# Design review: an antibody Fv against a cyanobacterial mobilization protein

The binder covers two helical stretches of a mobilization protein from Cyanophyceae, along with the short, alanine-rich loop that joins them. This surface mixes nonpolar patches with acidic, basic and neutral polar side chains.

Target sequence: MSISRPKRIVVYVSEAEAKAIKQAAKPTKSASFLRRLGLCPPPVLVSHRDLYSHLSRLNKALADLGERYAATAPDSLLQDLRELHQSNLEIQRTLTPVIQGEDNYDHQDG

Starting design: VH: QVQLQESGPGLVKPSETLSLTCTVSGFSISNYNGHWVRQAPGKGLEWLGVIDPKGSTYYNTPFTSRLTISVDTSKNQFSLKLSSVTAADTAVYYCARGDYITLDHWGQGTLVTVSS VL: EIVLTQSPDFQSVTPKEKVTITCRASQSVVFYLHWYQQKPDQSPKLLIKHAKKLESGIPSRFSGSGSGTDFTLTINSLEAEDAATYYCQQHFSYPLTFGQGTKLEIK

The predicted pose of the binder on its target:
Amino acid sequence: MSISRPKRIVVYVSEAEAKAIKQAAKPTKSASFLRRLGLCPPPVLVSHRDLYSHLSRLNKALADLGERYAATAPDSLLQDLRELHQSNLEIQRTLTPVIQGEDNYDHQDG
Amino acid sequence: QVQLQESGPGLVKPSETLSLTCTVSGFSISNYNGHWVRQAPGKGLEWLGVIDPKGSTYYNTPFTSRLTISVDTSKNQFSLKLSSVTAADTAVYYCARGDYITLDHWGQGTLVTVSS
Amino acid sequence: EIVLTQSPDFQSVTPKEKVTITCRASQSVVFYLHWYQQKPDQSPKLLIKHAKKLESGIPSRFSGSGSGTDFTLTINSLEAEDAATYYCQQHFSYPLTFGQGTKLEIK
Repeated sequence: MSISRPKRIVVYVSEAEAKAIKQAAKPTKSASFLRRLGLCPPPVLVSHRDLYSHLSRLNKALADLGERYAATAPDSLLQDLRELHQSNLEIQRTLTPVIQGEDNYDHQDG
Repeated sequence: QVQLQESGPGLVKPSETLSLTCTVSGFSISNYNGHWVRQAPGKGLEWLGVIDPKGSTYYNTPFTSRLTISVDTSKNQFSLKLSSVTAADTAVYYCARGDYITLDHWGQGTLVTVSS
Repeated sequence: EIVLTQSPDFQSVTPKEKVTITCRASQSVVFYLHWYQQKPDQSPKLLIKHAKKLESGIPSRFSGSGSGTDFTLTINSLEAEDAATYYCQQHFSYPLTFGQGTKLEIK
């Protein structure tokens, strides 16, 4: 038995927007797709640029920690620090084109 | 007594495939990475690539189209094949054990000469 | 690719002297740098891990220092048996790369 949904929200869209929404919703109905997006938790308030900066600070801390103890720490610990550092750099690498795309979009609006 | 031993032909003709096997003893290759490094006569060390026990590899950029590294954990061996060789591939070839990416034990090396 | 540049390429040294070999990376390798010793007709031997950590069985006259892009191998009192070629190697990112080597000879 489905949840009762007696309320309606009306959105006016252009022909191109309707086509794009319908395509993006496949294989689901456009109404279900839009409801899912609207009920999804809002994105984290931290921007992609802020996330990039936080990863840089974390990597500096990992480097400082490892440098402080490089001569005495177990090899496995130092290699774990490397793996964490590289994982953060990979995340930063994936963020670069997203940040550049956001800068391009914001520039167009200005 | 950790030991690694390279084996294979010492002479290979140009355009053919260089093939080497590293046989290890005193440890199980299933717990370590296998690395290949070479050294042309009178020159420095050049890292070729690595294989983990599950068969995942990473090759140095100039060799990505010609190099194949493989591992057989049941035989405690890993291998190198380098196709389309030229005189520039003449070198001493070393296999090495990787504790992660630390090359803590090396084989004695084997000279492979590429000549007509 | 991270390029490692060693200095000097060659050094002739008197026994008991202090020897310093440098390795400069084209970009930061943090502290993920190893030092190897290669004597003539032998395979390389690991000396120092992670810039500063002396490998088991290596004499205490060897030490390493540095971080980021600039690293140093020091031999505090050179012995005759230390005549060899020394290589740095970064293990921060693939592909792993070696410096071009520093050859030490005894005067």

Every structure and binding outcome here is a prediction from a computed model, not a measurement. Binder residues are marked HC (heavy chain) or LC (light chain), and numbering runs sequentially along each chain. Each mutant is built on the running best, initially the starting design, and compared with it.

## 1. HC Ile101→Val + LC Lys52→Ser

HC Ile101 in CDR-H3 only grazes target Arg82, as LC Lys52 in CDR-L2 does target Glu67. The pair is predicted to destabilize the complex and is dropped. The shorter replacements brush target Gln79 and Ala71, respectively, and LC Phe31 gains contact with target Ala70. These small shifts do not explain the loss.

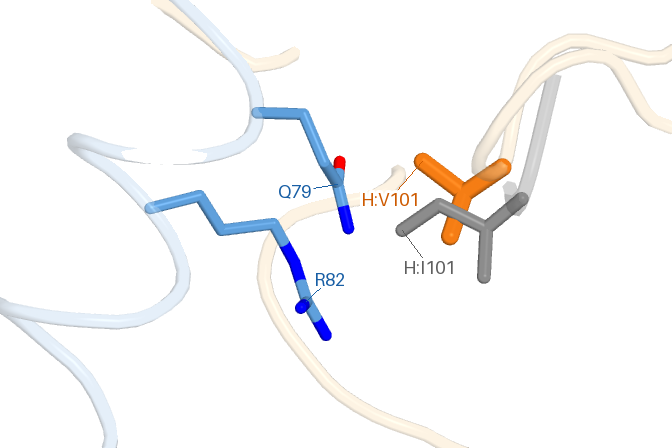
HC Ile101→Val beside target Gln79 and Arg82, with the old side chain gray, the new one orange and the target residues blue. Here and below, any dashes link polar atoms that lie close in one sampled model; the description keeps to bonds found in a majority of the models.

## 2. HC Tyr100→Gly + LC Tyr32→Phe

HC Tyr100 in CDR-H3 rests against target Gln79. LC Tyr32 in CDR-L1 lies against target Arg82 and hydrogen-bonds to the target backbone at Leu78 and Arg82. The prediction is a destabilized complex, so the starting design stays.

LC Phe32 keeps the packing but, lacking a hydroxyl, loses the hydrogen bonds. HC Gly100 hardly reaches target Gln79, and LC Phe31 loses touch with target Glu67. Either mutation could account for the cost.

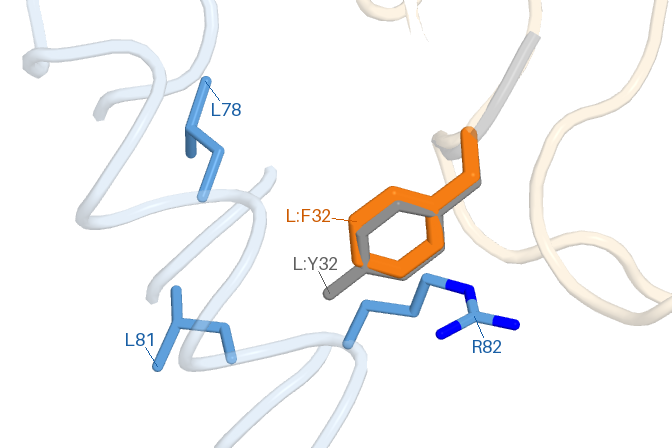
LC Tyr32→Phe with target Leu78, Leu81 and Arg82.

## 3. LC Lys49→Arg + LC Ser93→Tyr

Framework residue LC Lys49 forms a salt bridge with target Asp75, while LC Ser93 in CDR-L3 skims target Arg82 and Gln86. Predicted stability is essentially unchanged, and neither mutation is kept. LC Arg49 preserves the bridge, LC Tyr93 lies against target Gln86 and Leu89, and LC Phe31 reaches target Ala70. The added contact brings no evident net benefit.

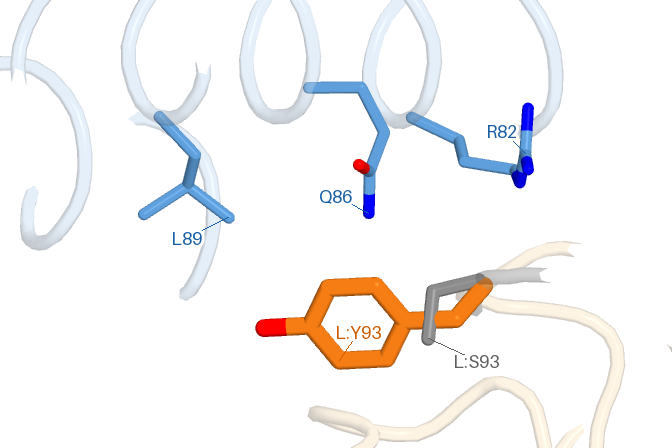
LC Ser93→Tyr near target Arg82, Gln86 and Leu89.

## 4. LC Tyr32→Asp + LC Lys53→Ile

LC Tyr32 hydrogen-bonds to the target helix, and LC Lys53 in CDR-L2 touches target Ala71 in the loop. This mutant is predicted to destabilize the complex strongly and is set aside. Its pose is too uncertain to assign contacts. Aspartate is probably too short to replace tyrosine, and both mutations make the binder more negative near acidic target residues.

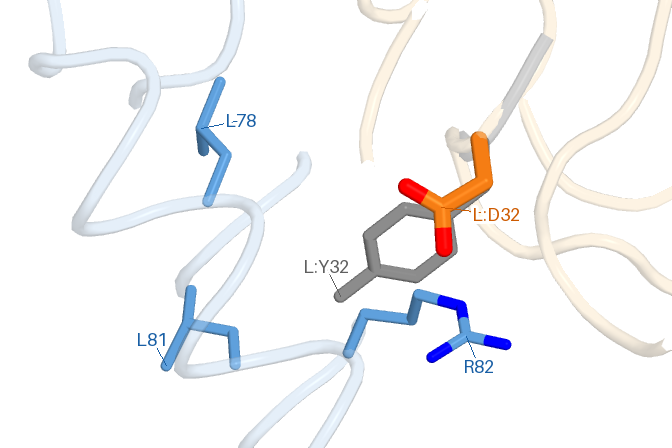
LC Tyr32→Asp laid onto the earlier design's pose, with target Leu78, Leu81 and Arg82.

## 5. HC Tyr100→Gln + LC Lys52→Asp

The HC Tyr100 ring meets target Gln79, and LC Lys52 sits just within reach of target Glu67. A large destabilization is predicted, leaving the running best in place. No reliable pose emerges. Reversing a charge near target Glu67 may introduce repulsion, although the lost ring could also matter.

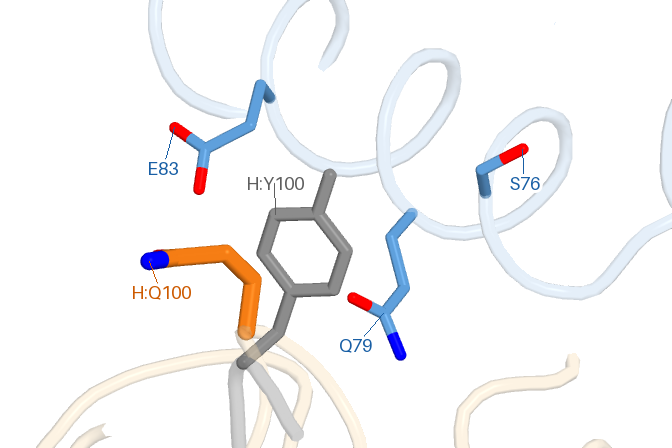
HC Tyr100→Gln superimposed on the earlier design's pose, beside target Ser76, Gln79 and Glu83.

## 6. LC Phe31→Ser + LC Tyr32→Glu

In CDR-L1, LC Phe31 covers target Gly66, Glu67 and Leu78, while LC Tyr32 engages target Leu78 and Arg82. Replacing both is predicted to destabilize the complex severely, and the mutant is discarded. The model cannot place it with confidence. Trading adjacent aromatic rings for polar side chains plausibly strips packing from both helices at once.

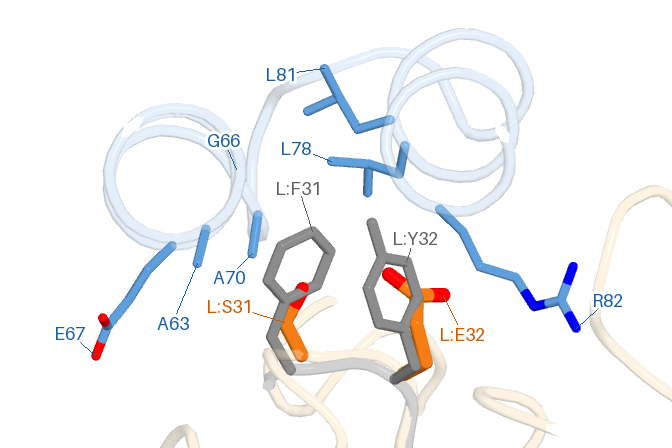
LC Phe31→Ser + LC Tyr32→Glu overlaid on the earlier design's pose, with target Gly66, Glu67, Leu78 and Arg82.

## 7. LC Tyr32→Gln + LC Ser93→Glu

LC Tyr32 supplies packing and hydrogen bonding at target Arg82, whereas LC Ser93 has only glancing contact with target Arg82 and Gln86. The mutations are predicted to destabilize the complex greatly and are not retained. The new contacts are uncertain. Glutamine can donate hydrogen bonds, but probably lacks the reach and flat surface that tyrosine offers here.

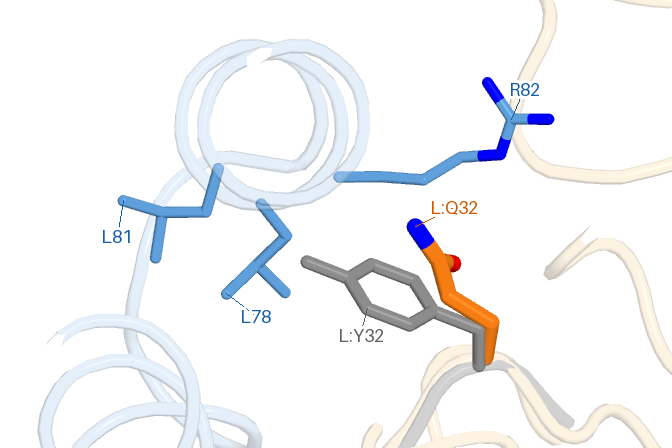
LC Tyr32→Gln placed on the earlier design's pose, near target Leu78, Leu81 and Arg82.

## 8. HC Thr102→Ile

HC Thr102 in CDR-H3 has no consistent contact with the target. The mutation is predicted to be roughly neutral, so threonine stays. Isoleucine does reach target Asp75 and Gln79, but a hydrocarbon side chain may gain little against such polar partners.

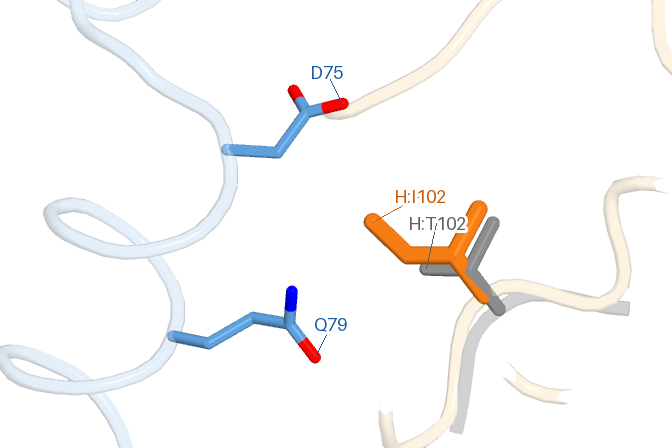
HC Thr102→Ile with target Asp75 and Gln79.

## 9. HC Thr102→Glu + LC Phe31→Thr

HC Thr102 makes no lasting contact, while LC Phe31 spans target Gly66, Glu67 and Leu78. Together the mutations are predicted to destabilize the complex sharply, and both are dropped. Without a dependable pose, the cause is open. The glutamate may be repelled by target Asp75, and threonine may be too polar for the patch that phenylalanine covers.

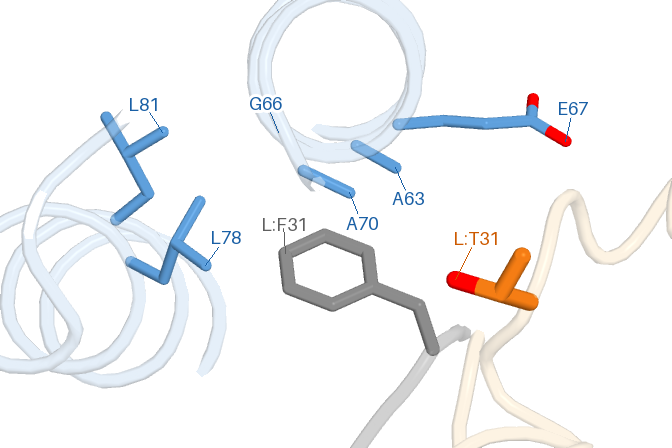
LC Phe31→Thr among target Gly66, Glu67, Ala70 and Leu78.

## 10. HC Asp99→Tyr + LC Phe31→His

HC Asp99 in CDR-H3 lacks a regular target partner, and LC Phe31 sits over target Gly66, Glu67 and Leu78. The model predicts destabilization, so the running best holds. The binding geometry is unresolved. Histidine's polar ring may suit this patch less well, or the added tyrosine may crowd CDR-H3.

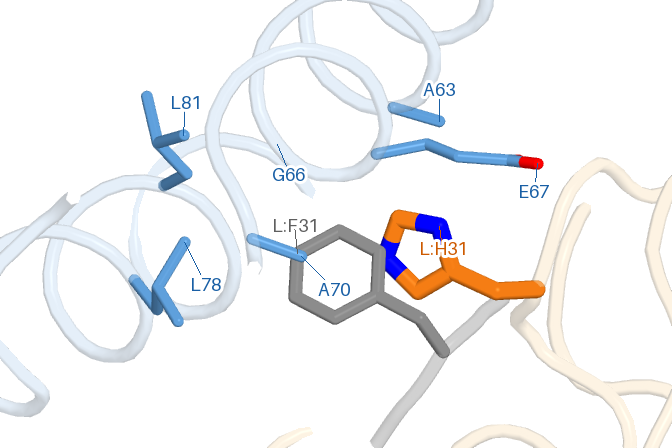
LC Phe31→His beside target Gly66, Glu67, Ala70 and Leu78.

## 11. HC Ile101→Glu + LC Val30→His

HC Ile101 lightly brushes target Arg82, and LC Val30 in CDR-L1 rests on target Ala63. This combination is predicted to destabilize the complex and is not carried forward. No trustworthy pose is available. Both mutations replace nonpolar side chains with polar ones, which may be costlier to bury.

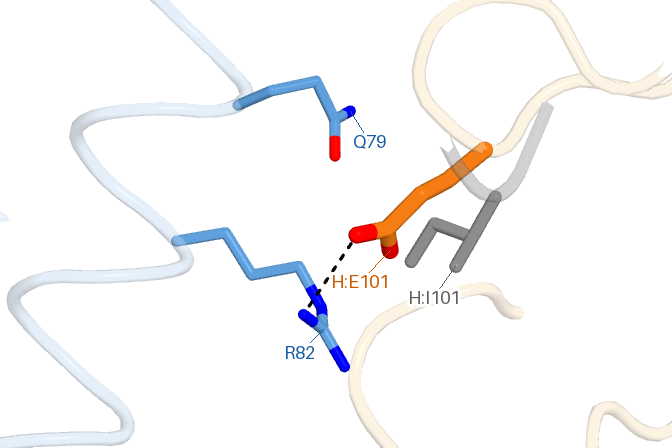
HC Ile101→Glu near target Gln79 and Arg82.

## 12. HC Tyr100→His + LC Ser93→Asp

HC Tyr100 leans on target Gln79, and LC Ser93 scarcely meets target Arg82 and Gln86. The pair is predicted to stabilize the complex, and this mutant becomes the running best.

HC His100 contacts target Asp75 and Ser76 as well as Gln79, while LC Asp93 settles against target Gln86. Elsewhere, HC Ile101 picks up target Leu78 and LC Phe31 picks up target Ala70. The smaller polar ring may fit its polar neighbors better, and aspartate may complement the arginines along this target helix. Neither mutation can be credited alone.

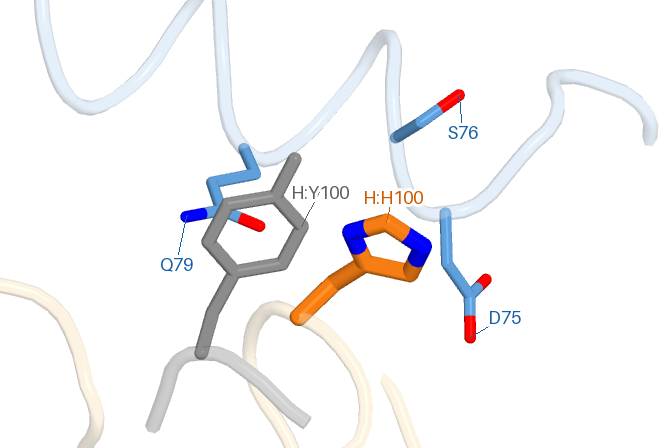
HC Tyr100→His with target Asp75, Ser76 and Gln79.

## 13. LC Phe92→Tyr + LC Asp93→Asn

LC Phe92 in CDR-L3 nestles against target His85, Gln86 and Leu89, and its backbone hydrogen-bonds to target Arg82 and Gln86. LC Asp93 also touches target Gln86. The mutations are predicted to destabilize the complex strongly, so both are rejected. The pose is uncertain, but the added hydroxyl may not fit near target Leu89, and the amide gives up a possibly useful negative charge.

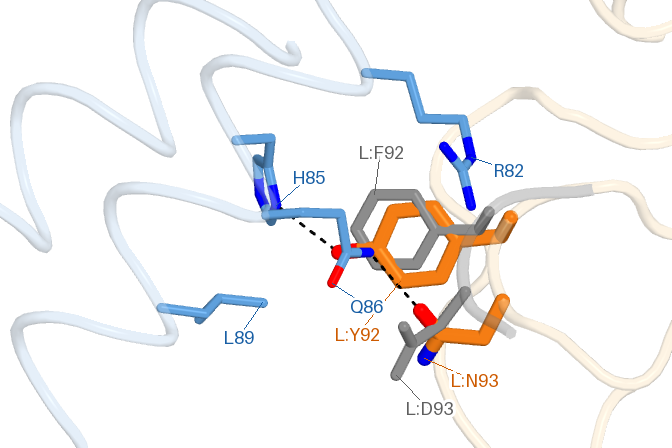
LC Phe92→Tyr + LC Asp93→Asn beside target Arg82, His85, Gln86 and Leu89.

## 14. HC His100→Ile + HC Ile101→Trp

HC His100 meets target Asp75, Ser76 and Gln79, and HC Ile101 lies against target Leu78 and Gln79. Severe destabilization is predicted, and the running best is unchanged. The mutant cannot be positioned reliably. Tryptophan may be too bulky against the helix, while isoleucine cannot offer histidine's polar interactions.

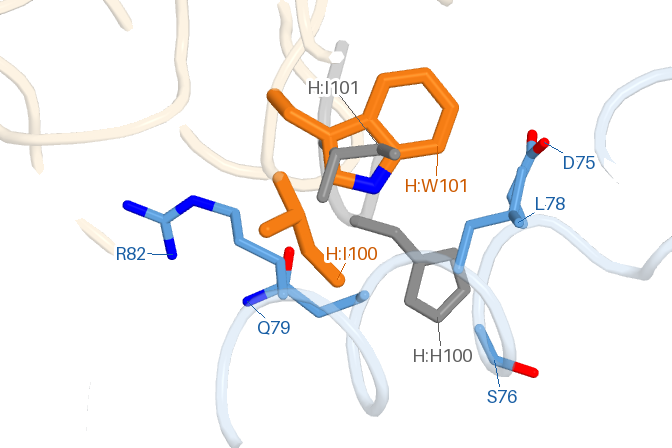
HC His100→Ile + HC Ile101→Trp with target Asp75, Ser76, Leu78, Gln79 and Arg82.

## 15. HC Pro53→Lys + LC Lys53→Arg

HC Pro53 in CDR-H2 has no persistent target contact, and LC Lys53 touches target Ala71. This mutant is predicted to stabilize the complex, and both mutations enter the running best.

LC Arg53 hydrogen-bonds to the target backbone at Ala70, Ala71 and Ala73, lies along target Ala71 and Thr72, and forms a salt bridge with target Asp75. Its broad guanidinium group can serve several acceptors at once. That is the likelier source of the gain, since HC Lys53 stays disengaged, although neither mutation is tested alone.

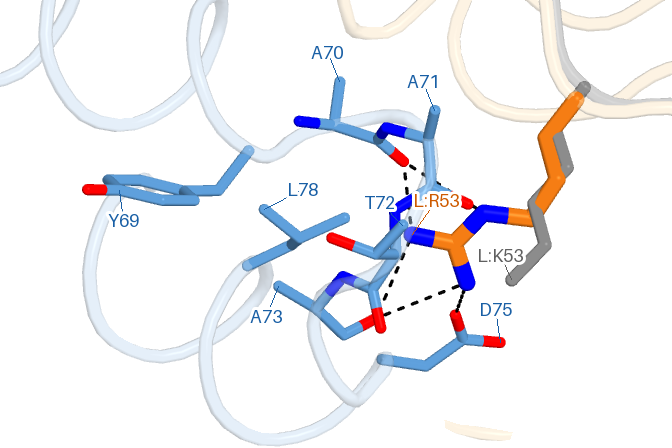
LC Lys53→Arg beside target Ala70, Ala71, Thr72, Ala73 and Asp75.

## 16. HC His100→Ser + LC Arg53→Ile

HC His100 covers target Asp75, Ser76 and Gln79, while LC Arg53 bonds to the target's loop backbone and Asp75. The changes are predicted to destabilize the complex and are left behind. HC Ser100 keeps target Asp75 and Gln79 but loses Ser76. LC Ile53 touches target Ala70 and Ala71 without hydrogen bonds or a salt bridge, a loss that probably contributes to the decline.

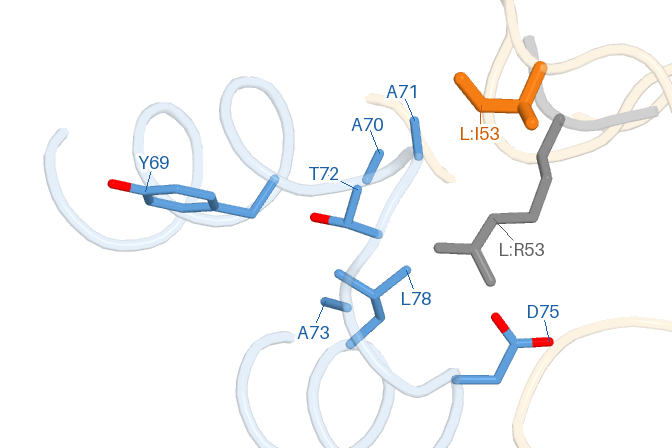
LC Arg53→Ile near target Ala70, Ala71, Thr72, Ala73 and Asp75.

## 17. LC Phe31→Pro

LC Phe31 now contacts target Gly66, Glu67, Ala70 and Leu78. Predicted stability stays about level, so the mutation is not adopted. Proline keeps these contacts except target Leu78, which LC Tyr32 takes up. LC Val30 shifts from target Ala63 to Glu67, and LC Arg53 loses target Thr72. The aromatic ring appears dispensable, with the rearrangements perhaps cancelling out.

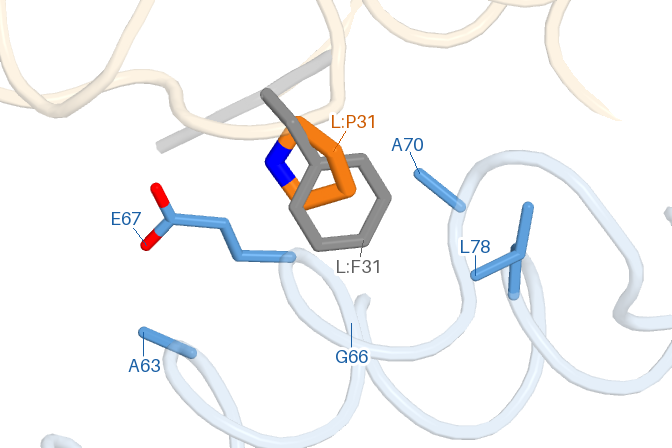
LC Phe31→Pro with target Ala63, Gly66, Glu67, Ala70 and Leu78.

## 18. LC Phe31→Val

LC Phe31 again starts against target Gly66, Glu67, Ala70 and Leu78. Valine is predicted to stabilize the complex and joins the running best.

It retains target Gly66, Glu67 and Ala70, while LC Tyr32 gains packing against target Leu78 and LC Lys52 against target Ala70 and Ala71. A compact nonpolar side chain may let its neighbors approach more closely, without the contact losses around proline. Serine and threonine are also small, but they are polar and appear only alongside other mutations.

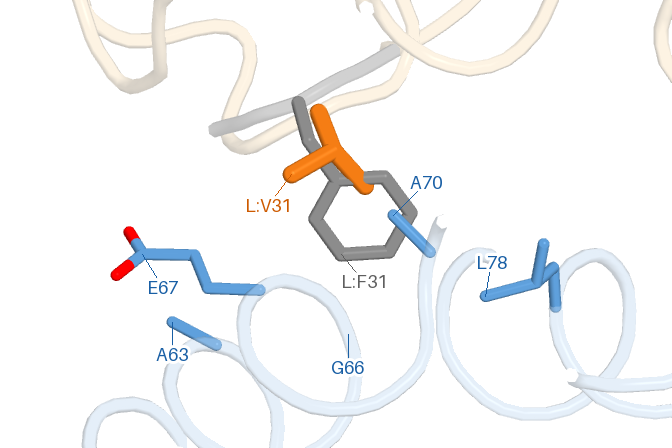
LC Phe31→Val with target Ala63, Gly66, Glu67, Ala70 and Leu78.

## The best design overall

Mutant 18 ranks highest, carrying HC Pro53→Lys + HC Tyr100→His + LC Phe31→Val + LC Lys53→Arg + LC Ser93→Asp. It is predicted to form a far more stable complex than the starting design, with moderate confidence in the modeled interface.

Final design: VH: QVQLQESGPGLVKPSETLSLTCTVSGFSISNYNGHWVRQAPGKGLEWLGVIDKKGSTYYNTPFTSRLTISVDTSKNQFSLKLSSVTAADTAVYYCARGDHITLDHWGQGTLVTVSS VL: EIVLTQSPDFQSVTPKEKVTITCRASQSVVVYLHWYQQKPDQSPKLLIKHAKRLESGIPSRFSGSGSGTDFTLTINSLEAEDAATYYCQQHFDYPLTFGQGTKLEIK

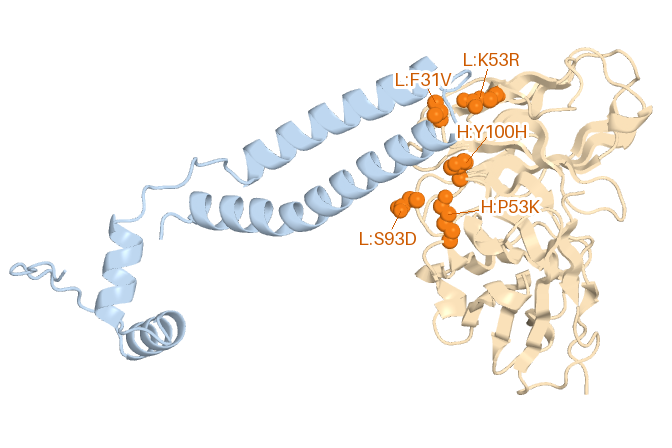
The whole final complex, with the target pale blue, the binder pale orange and side chains that differ from the start as orange spheres.

## What this target wants from a binder

The predictions favor an interface carried mainly by the light chain. At its center, LC Tyr32 combines ring packing with hydrogen bonds to the target backbone at Leu78 and Arg82, next to a compact, nonpolar LC Val31. Toward the target loop and Asp75, they favor positive charge and hydrogen-bond donors: LC Arg53, supported by LC Lys49 and LC His50.

At the other end, LC Phe92 covers target His85, Gln86 and Leu89, and the backbones of LC His91 and LC Phe92 engage target Arg82. LC Asp93 forms a salt bridge with target Arg93 in the final model. The heavy chain adds a small polar ring, HC His100, against target Asp75, Ser76 and Gln79, and an aliphatic HC Ile101 against target Leu78.

The predictions argue against replacing LC Tyr32, LC Phe92 or HC Ile101, making LC position 31 polar, or adding acidic residues near target Glu67 and Asp75, where HC Asp99 already sits close to the latter's like charge. These cautions rest on paired mutations, so individual blame remains uncertain. Extra contact alone, as with HC Ile102, does not ensure a predicted gain.